# Exploring a minibinder for a Fur family regulator

The target is a Fur family transcriptional regulator from an unclassified Desulfuromonas.

Target sequence: MDKRFQNIIDSLRQKDFRITPQRYAVLKLLCSSRAHPGPGEVYEQLRQQFPTLSLATVYKTAALLRDMGELTELPMKDGTTRYDGRNPAPHPHVICNNCLKVMDFEAPPLDFLQQEAESATGFQIAEYRVDFFGLCPECRHH

Starting minibinder: RSRFSRRARRRLREILEFLRKYAKDLRKRLKNKDDFREFFREFFDDYDDEDRAEIEEEFEEFLEEFQ

Computed backbone of the complex, before any changes:
């Protein structure tokens, strides 16, 4: 396990949260997945190994990570939610308009946009998000 | 007017905010009111028995109005 994940586990234990095998599996999937799963997808992936896993456990675990700053919730155009827990730092996402696939990419620093927005509006900006919408490689070939 | 404790009212508000945020996700897997009751039972487990009964009663009234 990487050091970031161990620090997350240690922080949860200090808050008296019991980390059962089921909760550990949910945490690990949320913190490592590149697939940007939604809560239902996390549940379906893990329920076969953990038949007693509840859907509520998935949502509560994701909320803990979000409250710790370790998970970003991505609202989708269809009204559902996807999770990004692999990289907690702000970064752009590319989203397919047809199949709703979400991908990360390495982008140059975008801090200048935050600074420009603060200058133009007078806001003190706490966070930003950059989404690009288009067609994924699979959908653009049809 | 409501007659439940300050703690219970805050917890109910948290549950309702959660439901509003995740309604479409939850409806993919929760098909009826019994499914919702079972799902949210876990959110009530952190309450003592006195607050839980109060919150569950208010939540049932919300469920009847919501859907």
């Amino acid at each position: 396990m990487d050091k970031r994940f161990q620090n997350i586990i240690d922080s949860l234990r200090q808050k008296d949260f019991r980390i059962t095998p089921q909760r550990y599996a949910v945490l690990k999937l949320l913190c490592s997945s590149r697939a940007h799963p939604g809560p239902g997808e996390v549940y379906e992936q893990l329920r076969q190994q953990f038949p007693t896993l509840s859907l509520a456990t998935v949502y509560k675990t994701a909320a803990l990570l979000r409250d710790m700053g370790e998970l970003t919730e991505l609202p989708m155009k269809d009204g559902t939610t996807r999770y990004d827990g692999r990289n907690p730092a702000p970064h752009p996402h590319v989203i397919c308009n047809n199949c709703l696939k979400v991908m990360d990419f390495e982008a140059p620093p975008l801090d200048f946009l935050q600074q420009e927005a603060e200058s133009a509006t007078g806001f003190q900006i706490a966070e930003y998000r950059v989404d690009f919408f288009g067609l994924c490689p699979e959908c653009r070939h049809h | 007017r409501s007659r439940f404790s300050r703690r219970a009212r805050r917890r109910l508000r948290e549950i309702l905010e959660f439901l509003r945020k995740y309604a479409k996700d939850l409806r993919k897997r929760l098909k009826n009111k019994d499914d919702f009751r079972e799902f949210f039972r876990e959110f009530f487990d952190d309450y003592d028995d006195e607050d839980r009964a109060e919150i569950e009663e208010e939540f049932e009234e919300f469920l009847e109005e919501f859907q």

Every structure and outcome here reflects how a prediction model sees the interface, and none comes from a laboratory measurement.

## Design 1: K28N+D46W

K28N+D46W is expected to reduce affinity sharply. In the starting binder, Lys28 on helix 1 only grazes target Thr80, and Asp46, in a loop, only grazes target Lys60. The mutant cannot be placed reliably on the target. Such marginal contacts do little to explain the loss, though replacing an acid with bulky tryptophan near a lysine may contribute.

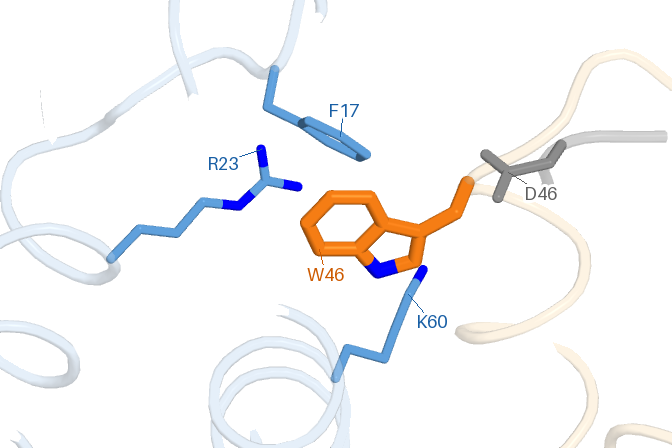
D46W laid onto the earlier pose, with the old side chain in gray, the new one in orange, and target Phe17, Arg23 and Lys60 in blue. In every panel, a dashed line is a polar contact in that particular model; the text counts only contacts that most of the models share.

## Design 2: K21R+E42P

The calculation disfavors K21R+E42P. Binder Lys21, on helix 1, forms a salt bridge with target Glu73, and arginine preserves its charge. Binder Glu42 hydrogen-bonds to target Ser54 and Thr57 from helix 2. Proline cannot make those bonds and tends to disrupt helices, so it is the likelier reason that no dependable pose emerges.

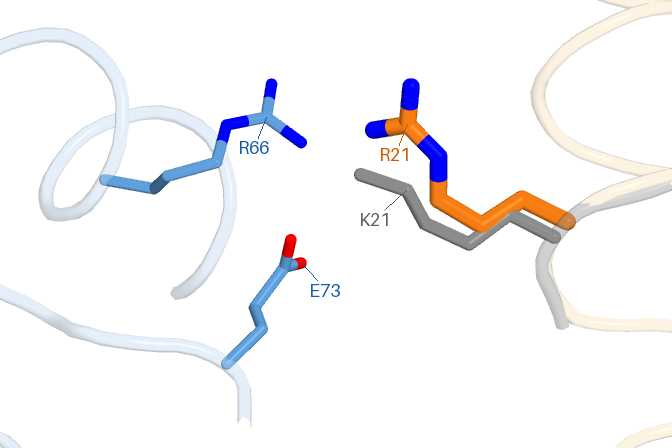
K21R laid onto the earlier pose, with target Arg66 and Glu73.

## Design 3: F39M+F43I

With F39M+F43I, the design is far less likely to bind, by the model. Both phenylalanines sit on binder helix 2, where Phe39 rests against target Leu55, Ala56 and Tyr59, and Phe43 against target Ala56 and Lys60. The replacements remain hydrophobic, yet the pose becomes uncertain, suggesting that at least one broad, flat ring matters here.

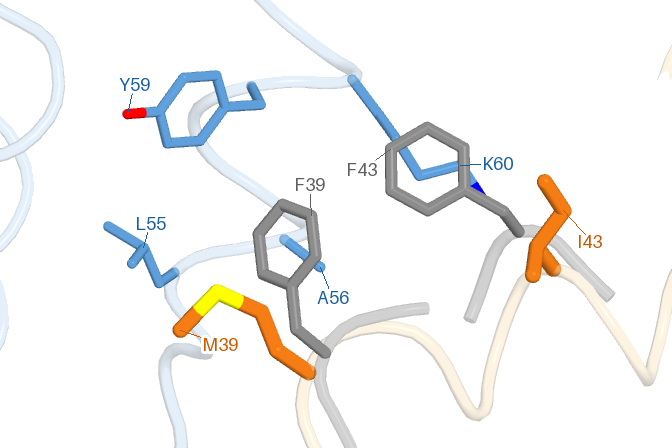
F39M+F43I laid onto the earlier pose, with target Leu55, Ala56, Tyr59 and Lys60.

## Design 4: Y22D+F43M

Y22D+F43M is expected to reduce affinity. Tyr22, on binder helix 1, lies against target Tyr59 and Thr81 and hydrogen-bonds to target Glu73 and Tyr83. Aspartate is much shorter and brings negative charge toward that glutamate, while methionine removes the ring of binder Phe43. Either could account for the lack of a convincing pose.

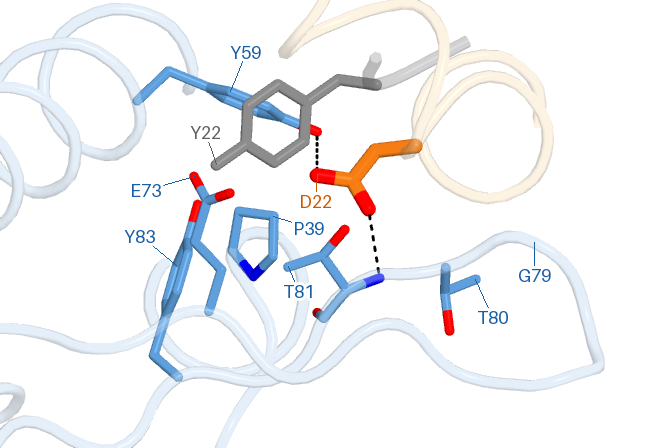
Y22D with target Tyr59, Glu73, Thr81 and Tyr83.

## Design 5: L26F

L26F is strongly disfavored by the calculation. Binder Leu26, on helix 1, nestles against target Tyr59, and with phenylalanine in its place the model finds no trustworthy arrangement. The larger, stiffer side chain may crowd a space that suits leucine.

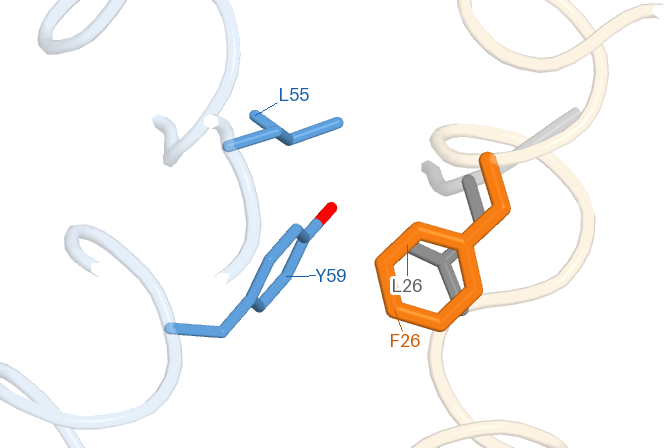
L26F with target Leu55 and Tyr59.

## Design 6: Y22R+L30E

The model makes Y22R+L30E much less likely to bind. Arginine replaces the ring of binder Tyr22 with a charged group, and glutamate replaces binder Leu30, a loop residue that brushes target Leu55. The pose is left unresolved, perhaps because both mutations put charge against partly nonpolar surface.

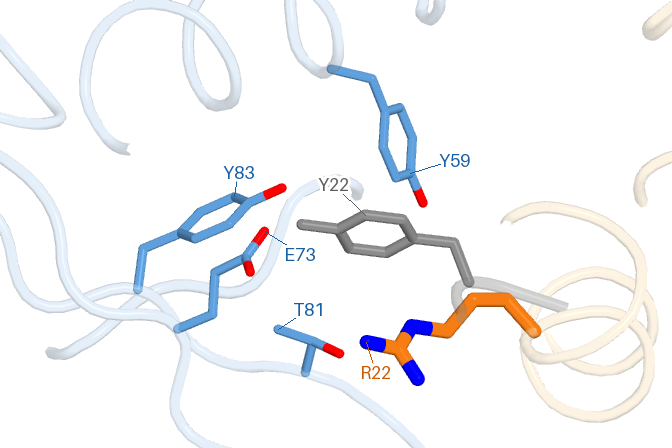
Y22R laid onto the earlier pose, with target Tyr59, Glu73, Thr81 and Tyr83.

## Design 7: Y22K

Y22K is expected to reduce affinity greatly. Lysine might in principle pair with target Glu73, but no reliable complex appears. Binder position 22 also faces target Tyr59 and Tyr83, and burying a charge among those rings may cost more than a salt bridge could repay.

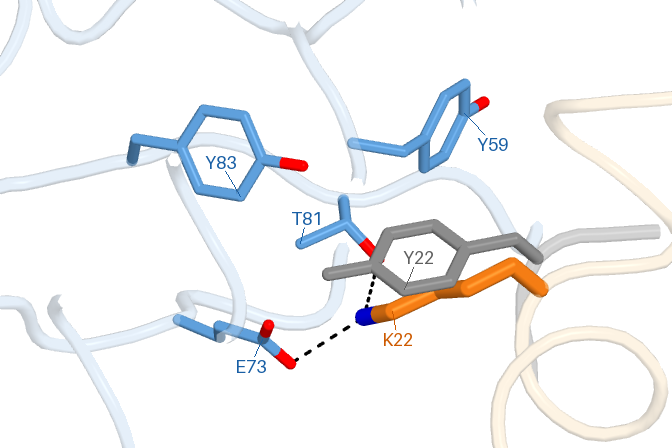
Y22K with target Tyr59, Glu73, Thr81 and Tyr83.

## Design 8: K21D+K24L

The calculation heavily disfavors K21D+K24L. Aspartate at binder position 21 turns an attraction to target Glu73 into a potential repulsion. Leucine shortens and neutralizes binder Lys24, which lies along target Gly79 and Thr80 from helix 1. The placement is uncertain, and the two effects cannot be separated. The starting binder remains the best design so far.

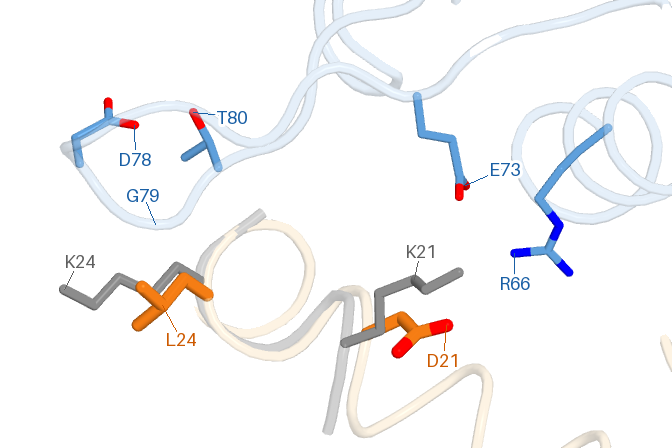
K21D+K24L with target Arg66, Glu73, Asp78, Gly79 and Thr80.

## Design 9: Y22Q

Y22Q is expected to enhance affinity greatly and becomes the best design so far. Binder Gln22 keeps the tyrosine's packing against target Tyr59 and Thr81 and its hydrogen bond to target Tyr83. It now also leans on Tyr83, but lacks the bond to target Glu73.

Its neighbors adjust. Binder Phe18 leaves target Tyr59 for Ala62, Ala63 and Arg66, while binder Lys21 loses both its salt bridge to target Glu73 and its unfavorable closeness to Arg66. A slim, neutral side chain that still hydrogen-bonds may let helix 1 settle more comfortably.

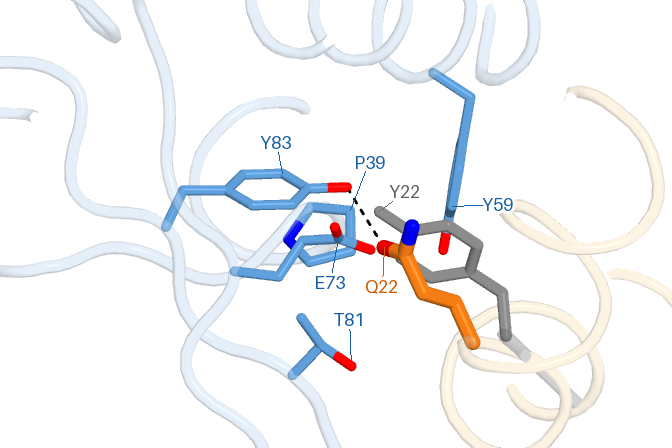
Y22Q with target Tyr59, Glu73, Thr81 and Tyr83.

## Design 10: D25Y+F43M

Adding D25Y+F43M leaves the design far less likely to bind, by the model. Binder Asp25, on helix 1, fits against target Pro39 and Thr80 and hydrogen-bonds to the backbone of target Thr81. Tyrosine may be too large for that spot. Methionine also removes the ring of binder Phe43, which now rests on target Tyr59 and Lys60. No clear pose remains to show which matters more.

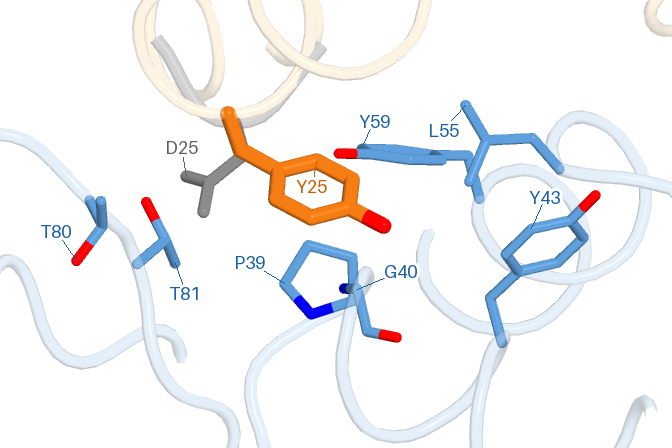
D25Y laid onto the earlier pose, with target Pro39, Tyr59, Thr80 and Thr81.

## Design 11: K21R+L63I

K21R+L63I is favored by the calculation, and both mutations carry forward. Where binder Lys21 only skimmed target Thr81, Arg21 forms a salt bridge with target Glu73, although it also approaches the positive target Arg66. Binder position 63, on helix 3, makes no lasting target contact with either side chain. Arginine's longer reach is a plausible explanation, but an indirect effect of isoleucine cannot be excluded.

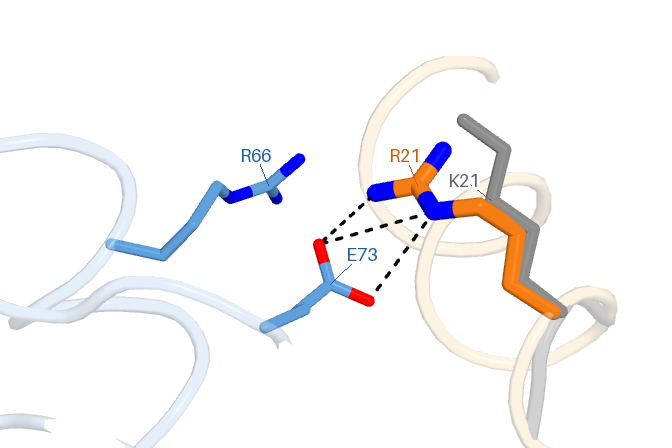
K21R with target Arg66 and Glu73.

## Design 12: D25S+A53E

D25S+A53E is expected to reduce affinity. Binder Ser25 loses the aspartate's bond to the target Thr81 backbone and only brushes target Pro39, Tyr59 and Thr80. Binder position 53, on helix 3, has no steady target contact before or after. Binder Gln22 gains a hydrogen bond to target Glu73, but binder Arg29 slips off target Gly40, and the exchange appears not to pay.

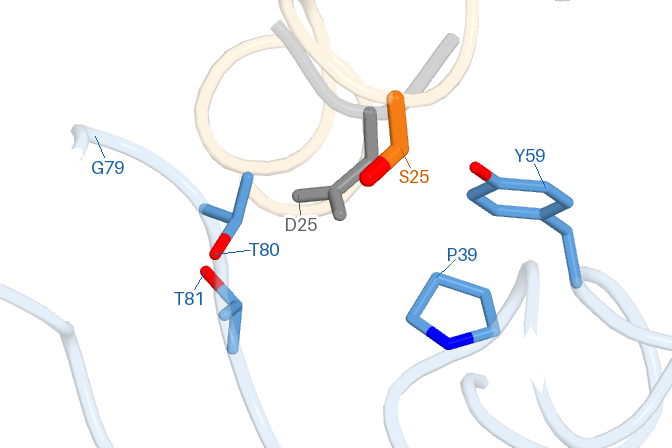
D25S with target Pro39, Tyr59, Thr80 and Thr81.

## Design 13: R21D+Q22V

By the model, R21D+Q22V is much less likely to bind. Aspartate reverses the binder charge that pairs with target Glu73, and valine cannot reproduce the hydrogen bond from binder Gln22 to target Tyr83. With both polar links removed, the model offers no credible pose.

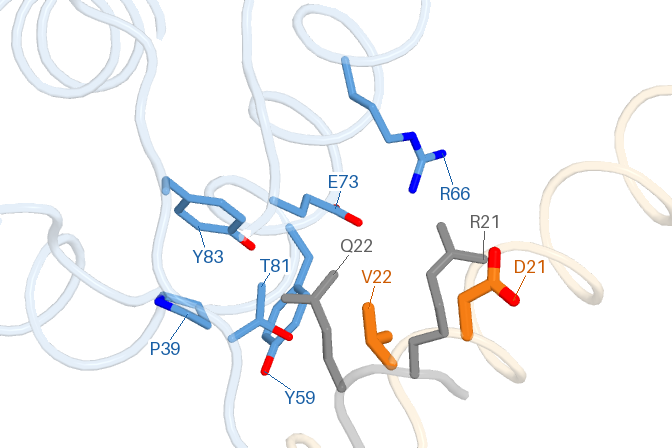
R21D+Q22V with target Tyr59, Arg66, Glu73, Thr81 and Tyr83.

## Design 14: D25S

The calculation disfavors D25S alone. Binder Ser25 hydrogen-bonds to target Tyr59, giving up the aspartate's hold on target Pro39, Thr80 and Thr81. Binder Phe18 reaches target Tyr83, Arg21 makes a backbone hydrogen bond with target Thr81, and Gln22 bonds to target Glu73, while Arg29 again leaves target Gly40. The new contacts apparently do not make up for those lost.

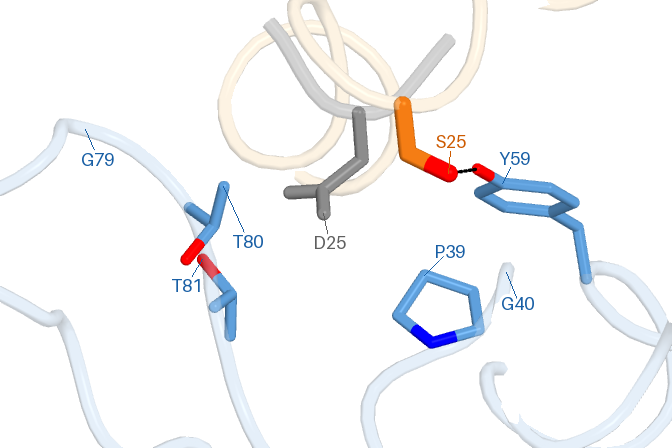
D25S with target Pro39, Gly40, Tyr59, Thr80 and Thr81.

## Design 15: D25S+F62L

D25S+F62L is expected to enhance affinity and becomes the best design so far. Binder Ser25 again bonds to target Tyr59. Binder Gln22 gains a bond to target Glu73 but stops packing against Thr81 and Tyr83. Binder Leu19 leaves target Tyr59, and binder Glu14 comes near the like-charged target Asp67.

Since D25S alone is disfavored on the same background, F62L makes the difference, at least alongside serine. The contacts do not explain why, because binder position 62, on helix 3, has no steady contact with the target. Leucine may alter how the binder's own helices fit together.

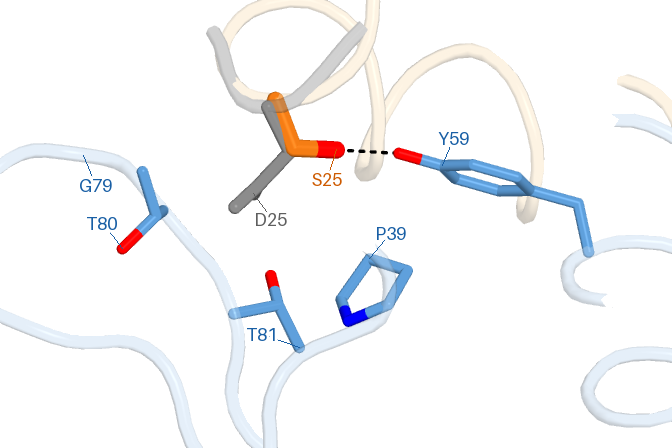
D25S with target Pro39, Tyr59, Thr80 and Thr81.

## Design 16: R21K+L30M

R21K+L30M is strongly disfavored by the calculation. Binder Lys21 merely grazes target Glu73 and Thr81, so the salt bridge is gone. Binder Met30 only brushes target Leu55, against which Leu30 had come to pack, and binder Ser25 loses its bond to target Tyr59. Both mutations seem to loosen the interface, so neither can be singled out.

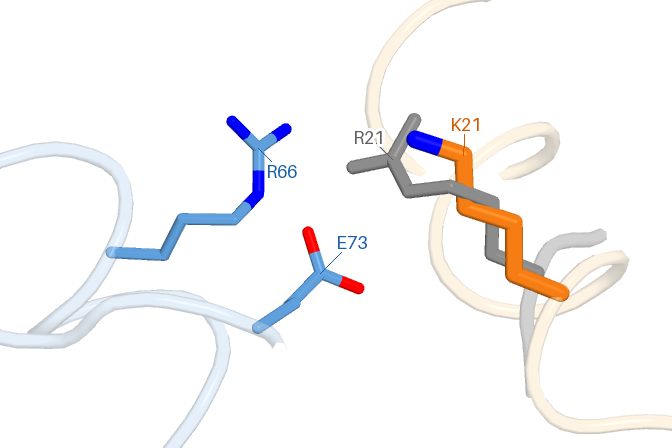
R21K with target Arg66 and Glu73.

## The resulting binder

The best overall is design 15, which carries K21R+Y22Q+D25S+F62L+L63I. Its interface is confidently modeled, and it is predicted to be far more likely to bind than the starting design.

Final sequence: RSRFSRRARRRLREILEFLRRQAKSLRKRLKNKDDFREFFREFFDDYDDEDRAEIEEEFEELIEEFQ

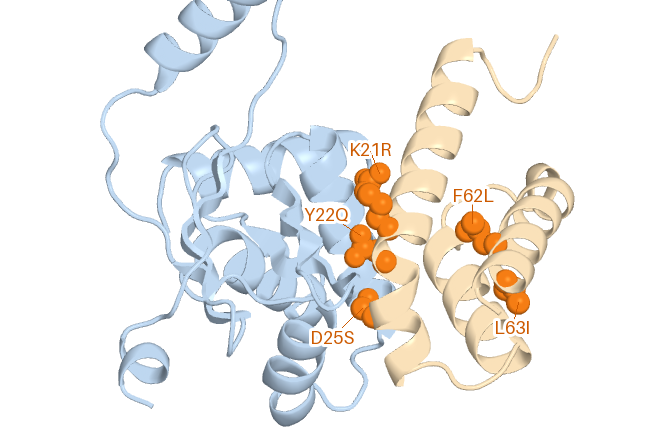
The whole final complex, with the target in pale blue, the binder in pale orange and the side chains that differ from the start as orange spheres.

## What this target wants from a binder

The predictions favor a snug hydrophobic cover over target Leu55, Ala56 and Tyr59, supplied by binder Leu26, Leu30, Phe39 and Phe43. Binder Phe18 extends the packing to target Ala62, Ala63 and Tyr83.

Near target Glu73 and Tyr83, they favor a long positive side chain at binder position 21 and a neutral hydrogen-bonding one at 22, here arginine and glutamine. Position 25 appears to suit a small polar residue, with serine favored over aspartate only alongside F62L. Around the edge, the modeled binder pairs Arg29 with target Glu44, Glu42 with target Ser54, and Asp45 and Asp46 with target Lys60.

The calculations argue against charge at binder position 22, an acid at 21, bulky rings at 25, 26 or 46, proline at 42, and replacing the phenylalanines at 39 and 43. Only Y22K and L26F test these cautions singly, so the rest remain tentative.